Antibody Fv variants against Hfq

The target is host factor-I protein Hfq from Cyanobacteriota, with the sequence: MAIEMDTSLPSIRFLQQYVKEHTPLELQTTTGDRLIGRIAWQDPIYFCLLDDEGHQYLVNRQLVVYVKPVTAPNEG

The starting antibody Fv, numbered sequentially along each chain, is: VH: QITLKESGPTLVKPTQTLTLTCSFSGFSLNNRKVGVGWIRQPPGKALEWLALIRHNDRELHTTSLKTRLTISKDTSKNQVVLTMTNMDPVDTATYYCARFDKGSSGIWRSADIWGQGTTVTVSS VL: ELVLTQPPSVSAAPGQKVTISCSGSSSSMKYAFISWYQQLPGTAPKLLIYDVNKRPSGIPDRFSGSKSGTSATLGITGLQTGDEADYYCGTTDPATWGWVFGGGTELTVL

Every structure and binding outcome here comes from prediction, and none has been measured.

We begin with heavy-chain Arg54Leu, in CDR-H2, which comes out far ahead of the starting design in the prediction. Arginine hydrogen-bonds to the backbone of target Asp52 and rests against target Glu53, and leucine keeps only the latter contact. Elsewhere in the heavy chain, Asn56 gains a hydrogen bond to the backbone of target Glu53, Lys102 a salt bridge to that glutamate, and Trp108 a hydrogen bond to target Asp52, while Ile107 leaves target Pro24. The shorter side chain may let the surrounding loops settle around this acidic pair. This variant becomes the reference, the design on which we build and against which we compare.

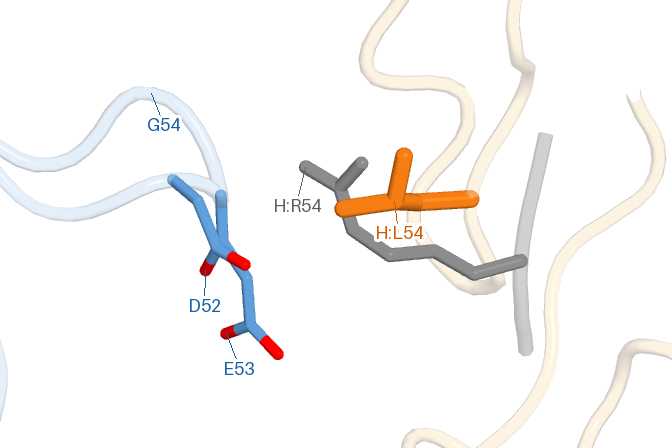
Heavy-chain Arg54Leu is shown with the old side chain in gray, the new one in orange, and target Asp52, Glu53 and Gly54 in blue. These views use one predicted model apiece and draw its polar contacts as dashes; some don't hold up in repeat predictions, and the text doesn't count them.

With light-chain Asn53Ser, in CDR-L2, predicted binding is essentially unchanged. Neither the reference's asparagine nor the serine holds a lasting contact with the target, so there seems little to gain or lose by exchanging these small polar residues. We keep asparagine.

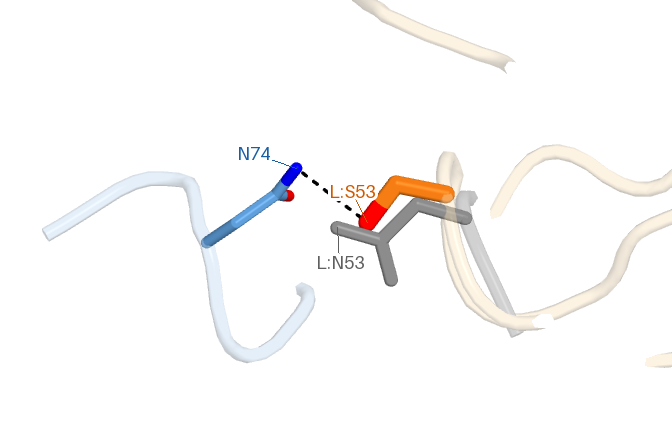
Light-chain Asn53Ser is shown with target Asn74.

Light-chain Trp97Leu, in CDR-L3, is predicted to bind far more weakly. Tryptophan lies against target Pro24, Gly37, Arg38, Asp51 and Asp52, and hydrogen-bonds to the target backbone at Leu50 and Asp51. With leucine, the antibody cannot be placed reliably, so we have no new contacts to inspect. A small branched side chain probably cannot cover the surface that the broad ring spans. Tryptophan stays.

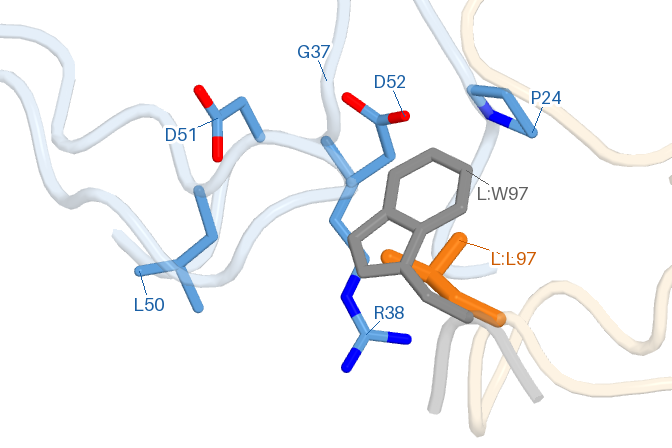
Light-chain Trp97Leu appears with target Pro24, Gly37, Arg38, Leu50, Asp51 and Asp52.

In CDR-L1 we take light-chain Tyr31Ala, and the predicted effect is negative. Tyrosine packs against target Thr23, Pro69 and Thr71, whereas alanine only grazes target Val70, Thr71 and Ala72. Heavy-chain Ile107 regains its contact with target Pro24, but that apparently does not make up for reducing an aromatic side chain to a methyl group. The reference stands.

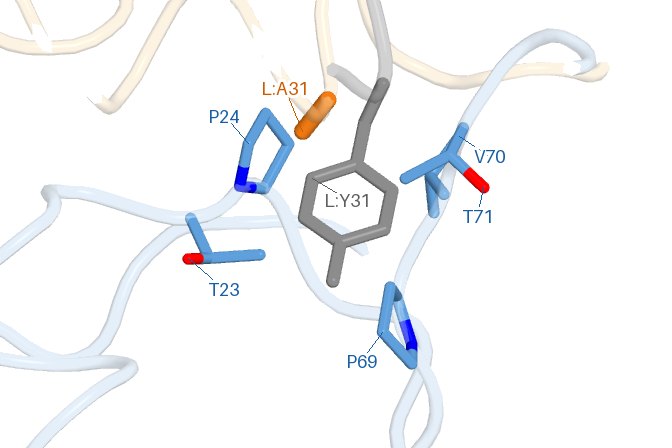
Light-chain Tyr31Ala is drawn with target Thr23, Pro24, Pro69, Val70 and Thr71.

Heavy-chain Arg32Ile, in CDR-H1, comes out behind in the prediction. Arginine forms a salt bridge with target Glu53, while the shorter, uncharged isoleucine finds no consistent partner. Losing that charge pair is the likely cost, and we retain arginine.

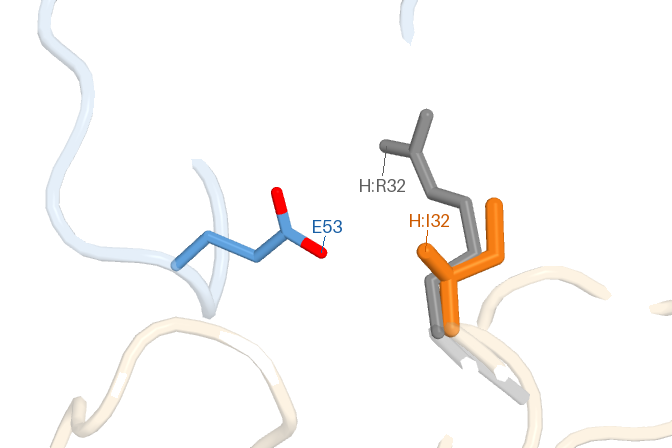
Heavy-chain Arg32Ile is shown with target Glu53.

Back in CDR-H2, with heavy-chain Asn56His, the modelled interface deteriorates. Asparagine hydrogen-bonds to the backbone of target Glu53, and histidine makes no stable contact. Heavy-chain Arg58 picks up a bond to that backbone, but heavy-chain His55 loses its packing against the glutamate and heavy-chain Trp108 its bond to target Asp52. The ring seems a poor fit where the small amide sits, so asparagine remains.

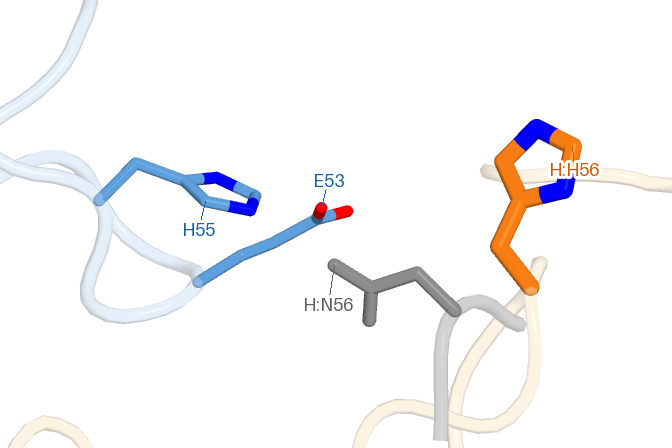
Heavy-chain Asn56His appears with the target's Glu53 and His55.

The next variant combines light-chain Tyr31Ile and Phe33Met in CDR-L1, and predicted binding is greatly reduced. In the reference, tyrosine covers target Thr23, Pro69 and Thr71, and phenylalanine covers target Val70, Thr71 and Ala72. Without them, no trustworthy arrangement of the complex emerges. The two flat rings may form a shared packing surface, though this variant cannot tell us how much each substitution costs. Neither is kept.

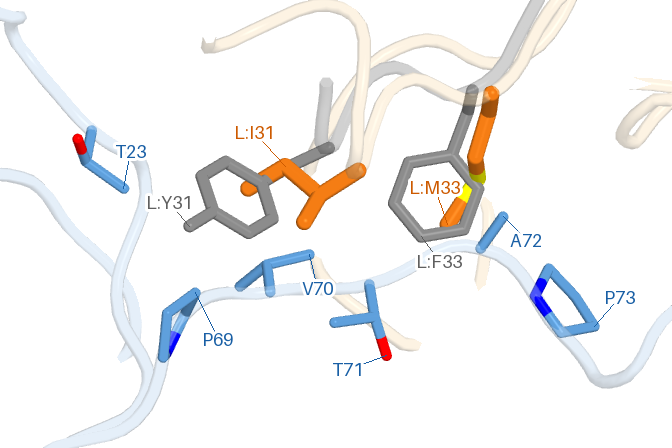
Light-chain Tyr31Ile and Phe33Met are shown with target Thr23 and Pro69 through Pro73.

Light-chain Ser27His, also in CDR-L1, comes out about level in the prediction. Serine both touches target Glu21 and hydrogen-bonds to it, while histidine only touches it. That suggests the bond is worth little, as is common when water can take its place. We continue with serine.

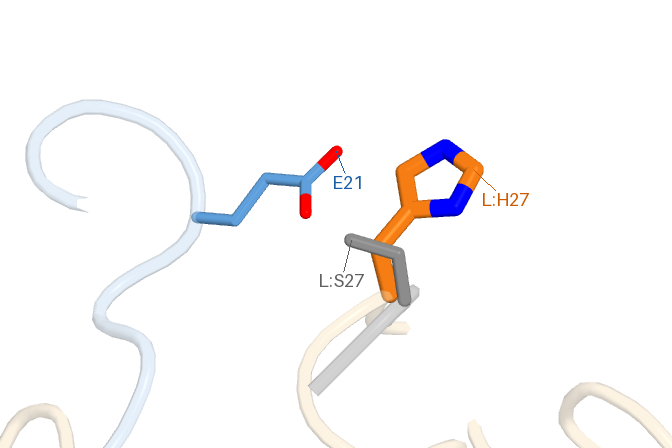
Light-chain Ser27His is drawn with target Glu21.

With light-chain Pro94Thr, in CDR-L3, the modelled interface improves. Threonine preserves proline's packing against target Pro24 and the hydrogen bond from its own backbone to target Arg38, and it adds a bond to the backbone of target His22. Light-chain Tyr31 also gains contact with target Pro24. Unlike proline, threonine can donate hydrogen bonds, and adding one without sacrificing packing plausibly explains the gain. This is our new reference.

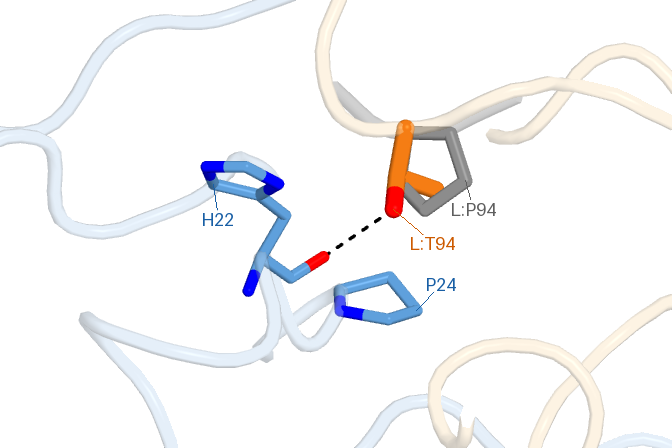
Light-chain Pro94Thr is shown with target His22 and Pro24.

For heavy-chain Leu54His, in CDR-H2, the predicted effect is roughly neutral. Leucine simply leans on target Glu53. Histidine contacts both target Asp52 and Glu53, and hydrogen-bonds to the aspartate's side chain and backbone. Those extra bonds may only repay the cost of stripping water from polar groups. Leucine stays in the reference.

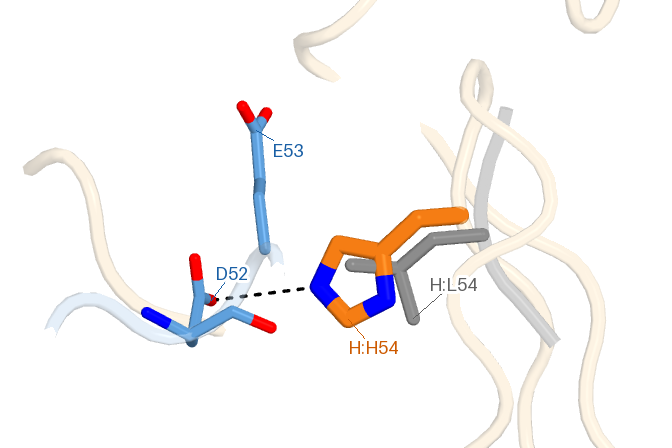
Heavy-chain Leu54His appears with target Asp52 and Glu53.

One position along, heavy-chain His55Asn is predicted to bind more weakly. The histidine ring sits against target Glu53, but asparagine has no persistent contact, presumably because it lacks the ring's reach and surface. We keep histidine.

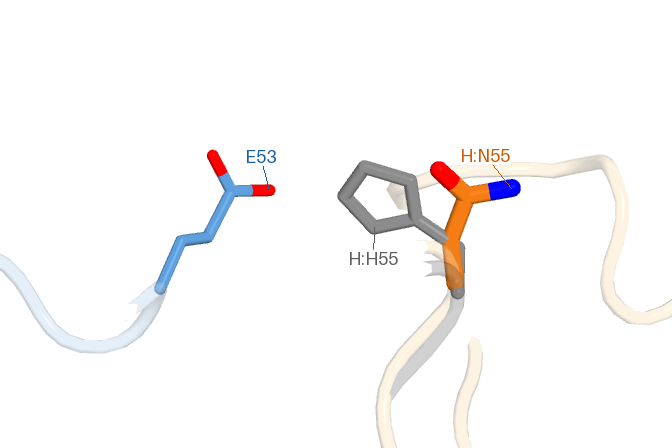
Heavy-chain His55Asn is drawn with target Glu53.

Next door is heavy-chain Asn56Arg, for which predicted binding is reduced. The hydrogen bond to the backbone of target Glu53 disappears, arginine settles on nothing in its place, and heavy-chain His55 again loses contact with that glutamate. Both larger replacements thus behave similarly, suggesting that fit matters more here than a charge complementary to the target. Asparagine is retained.

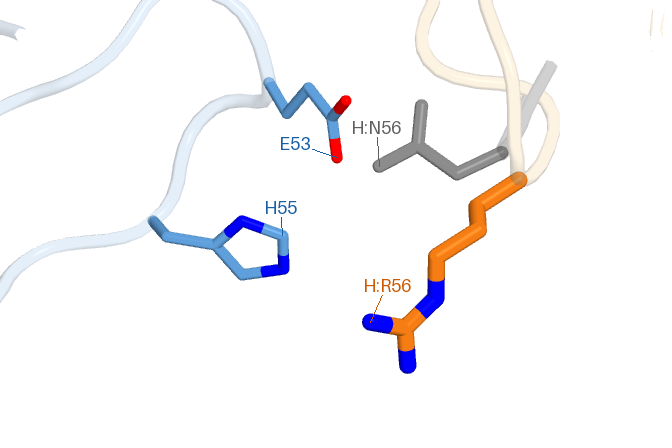
Heavy-chain Asn56Arg is shown with the target's Glu53 and His55.

Heavy-chain Arg58His, still in CDR-H2, is predicted to bind more tightly. Both side chains pack against target Glu53 and Gly54. In the light chain, Trp97 gains a hydrogen bond to the backbone of target Leu50, while Tyr31 loses contact with target Thr71. These shifts do not clearly explain the result. We carry histidine forward in the reference.

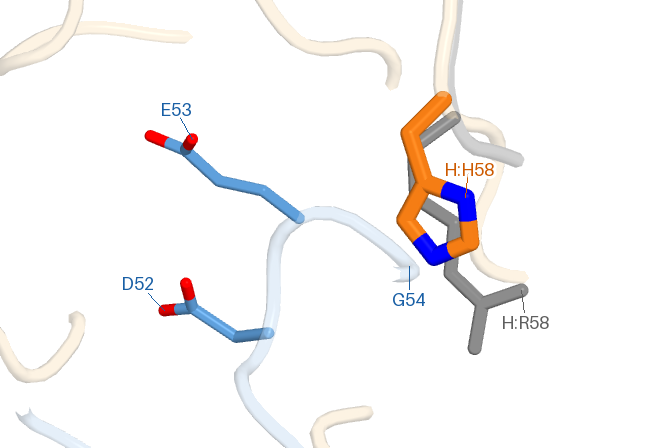
Heavy-chain Arg58His appears with target Asp52, Glu53 and Gly54.

Heavy-chain Leu54Ile leaves predicted binding about the same. Isoleucine rests against target Glu53 just as leucine does. With leucine, isoleucine and histidine all comparable, this position seems to accept varied side chains of moderate length more readily than the long, charged arginine. The reference keeps leucine.

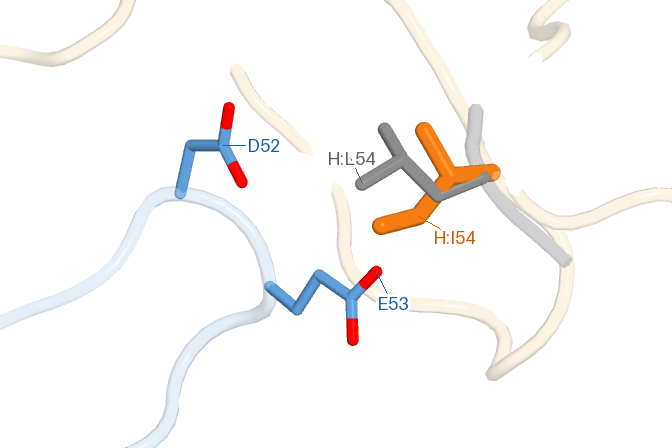
Heavy-chain Leu54Ile is drawn with target Asp52 and Glu53.

Returning to CDR-L3, light-chain Trp97Phe roughly ties with the reference in the prediction. Phenylalanine gives up the hydrogen bonds to the target backbone at Leu50 and Asp51, but keeps the packing against target Gly37, Arg38, Asp51 and Asp52 and extends it to Leu50. Light-chain Tyr31 also recovers target Thr71. Set beside the leucine variant, this suggests that an aromatic face supplies much of what the site needs. Tryptophan stays.

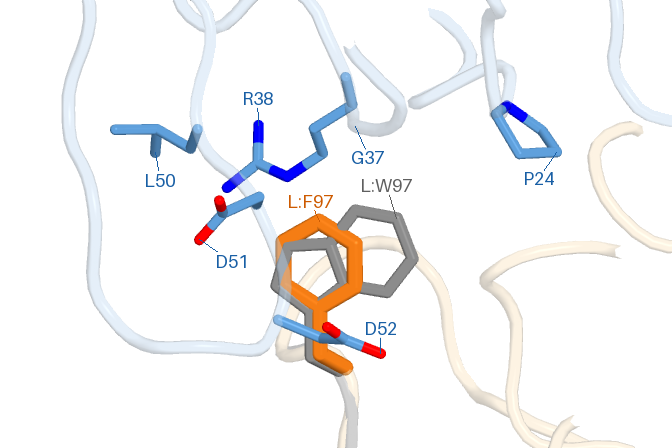
Light-chain Trp97Phe is shown with target Pro24, Gly37, Arg38, Leu50, Asp51 and Asp52.

In CDR-H3, heavy-chain Gly106Asp and Trp108Arg come together, and the predicted effect is positive. Glycine only brushes target Ile36 and Asp52, whereas aspartate packs against that isoleucine and forms a salt bridge with target Arg34, although it also approaches the negative charge of target Glu26. Arginine replaces tryptophan's hydrogen bond to target Asp52 with a salt bridge. Better charge pairing is a reasonable explanation, but we cannot credit either substitution alone. Both enter the reference.

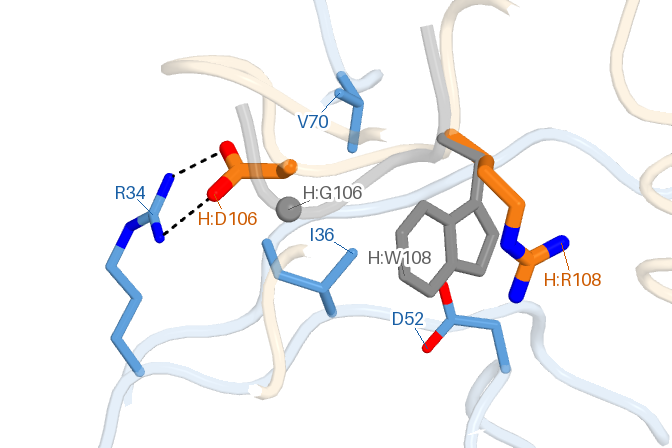
Heavy-chain Gly106Asp and Trp108Arg appear with target Arg34, Ile36, Asp52 and Val70.

On this background we revisit light-chain Trp97Phe, and it comes out behind in the prediction. Phenylalanine again trades the two backbone hydrogen bonds for packing against target Leu50, and now also loses target Gly37. In the heavy chain, His58 loses a bond to the backbone of target Gly54, and Asp106 parts from both target Arg34 and the like-charged Glu26, while Arg109 gains a salt bridge with target Asp52. Tolerance of the smaller ring apparently depends on the surrounding loops. We keep tryptophan.

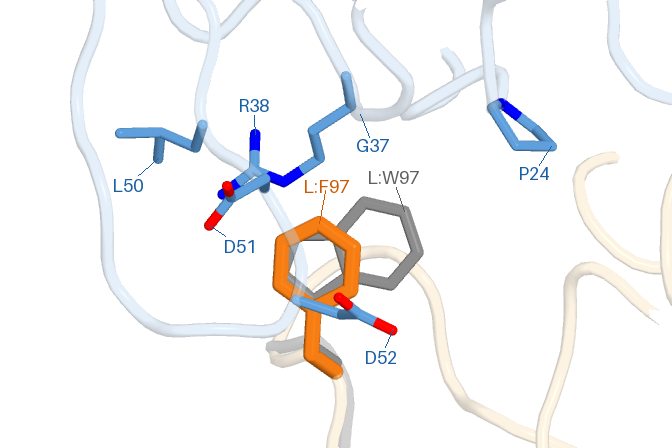
Light-chain Trp97Phe is drawn on this background with target Pro24, Gly37, Arg38, Leu50, Asp51 and Asp52.

With light-chain Phe33Met alone, in CDR-L1, the modelled interface deteriorates. Phenylalanine lies along target Val70, Thr71 and Ala72, while methionine shifts to target Ala72 and Pro73. In the heavy chain, Arg108 exchanges its salt bridge with target Asp52 for a bond to the backbone of target Val70, and His58 loses its bond to target Gly54. Heavy-chain Ile107 gains contacts with target Ile36 and Asp52, and heavy-chain Asp106 clears target Glu26, evidently without compensating. The rigid ring may hold this region in place better than a flexible chain does, and phenylalanine remains.

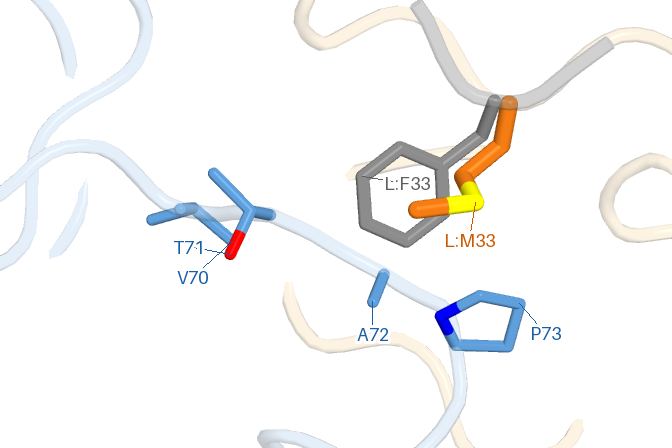
Light-chain Phe33Met is shown with target Val70, Thr71, Ala72 and Pro73.

The best design overall carries heavy-chain Arg54Leu, Arg58His, Gly106Asp and Trp108Arg with light-chain Pro94Thr. It comes out far ahead of the start in the prediction, with a confidently modelled interface, and its sequence is: VH: QITLKESGPTLVKPTQTLTLTCSFSGFSLNNRKVGVGWIRQPPGKALEWLALILHNDHELHTTSLKTRLTISKDTSKNQVVLTMTNMDPVDTATYYCARFDKGSSDIRRSADIWGQGTTVTVSS VL: ELVLTQPPSVSAAPGQKVTISCSGSSSSMKYAFISWYQQLPGTAPKLLIYDVNKRPSGIPDRFSGSKSGTSATLGITGLQTGDEADYYCGTTDTATWGWVFGGGTELTVL

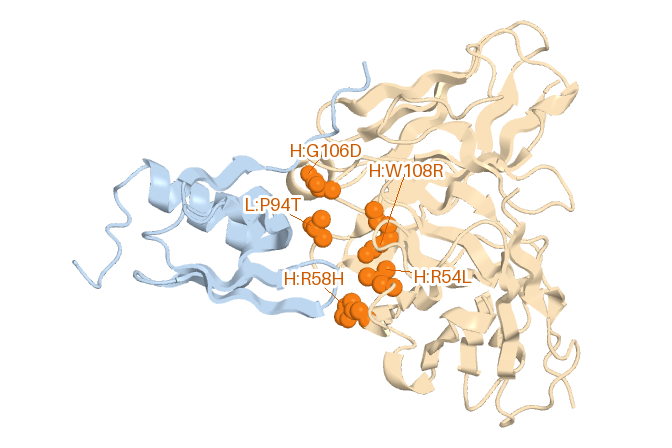
The whole final complex shows the target in pale blue and the antibody in pale orange, with side chains that differ from the start as orange spheres.

So what does this target want from a binder? Around the target's acidic loop at Asp52 and Glu53, the predictions favor positive charge at particular places. Heavy-chain Arg32 pairs with the glutamate, and heavy-chain Lys102 and Arg108 with the aspartate, although the lysine is never varied and Arg108 is tested only alongside heavy-chain Asp106, which pairs with target Arg34. In heavy-chain CDR-H2 they favor fit over charge: a medium-sized residue at 54, histidine at 55 and 58, and a small hydrogen-bonding asparagine at 56.

On the light chain, the predictions favor aromatic rings at 31 and 33, against target Thr23 and the stretch from Pro69 to Ala72, and threonine at 94 to reach the backbone of target His22. Light-chain position 97 is best served by a broad aromatic residue, with tryptophan more dependable than phenylalanine. They argue against arginine at heavy-chain 54, 56 or 58 despite the acidic surface nearby, against removing the charge at heavy-chain 32, and against replacing any of those three light-chain rings with a non-aromatic side chain.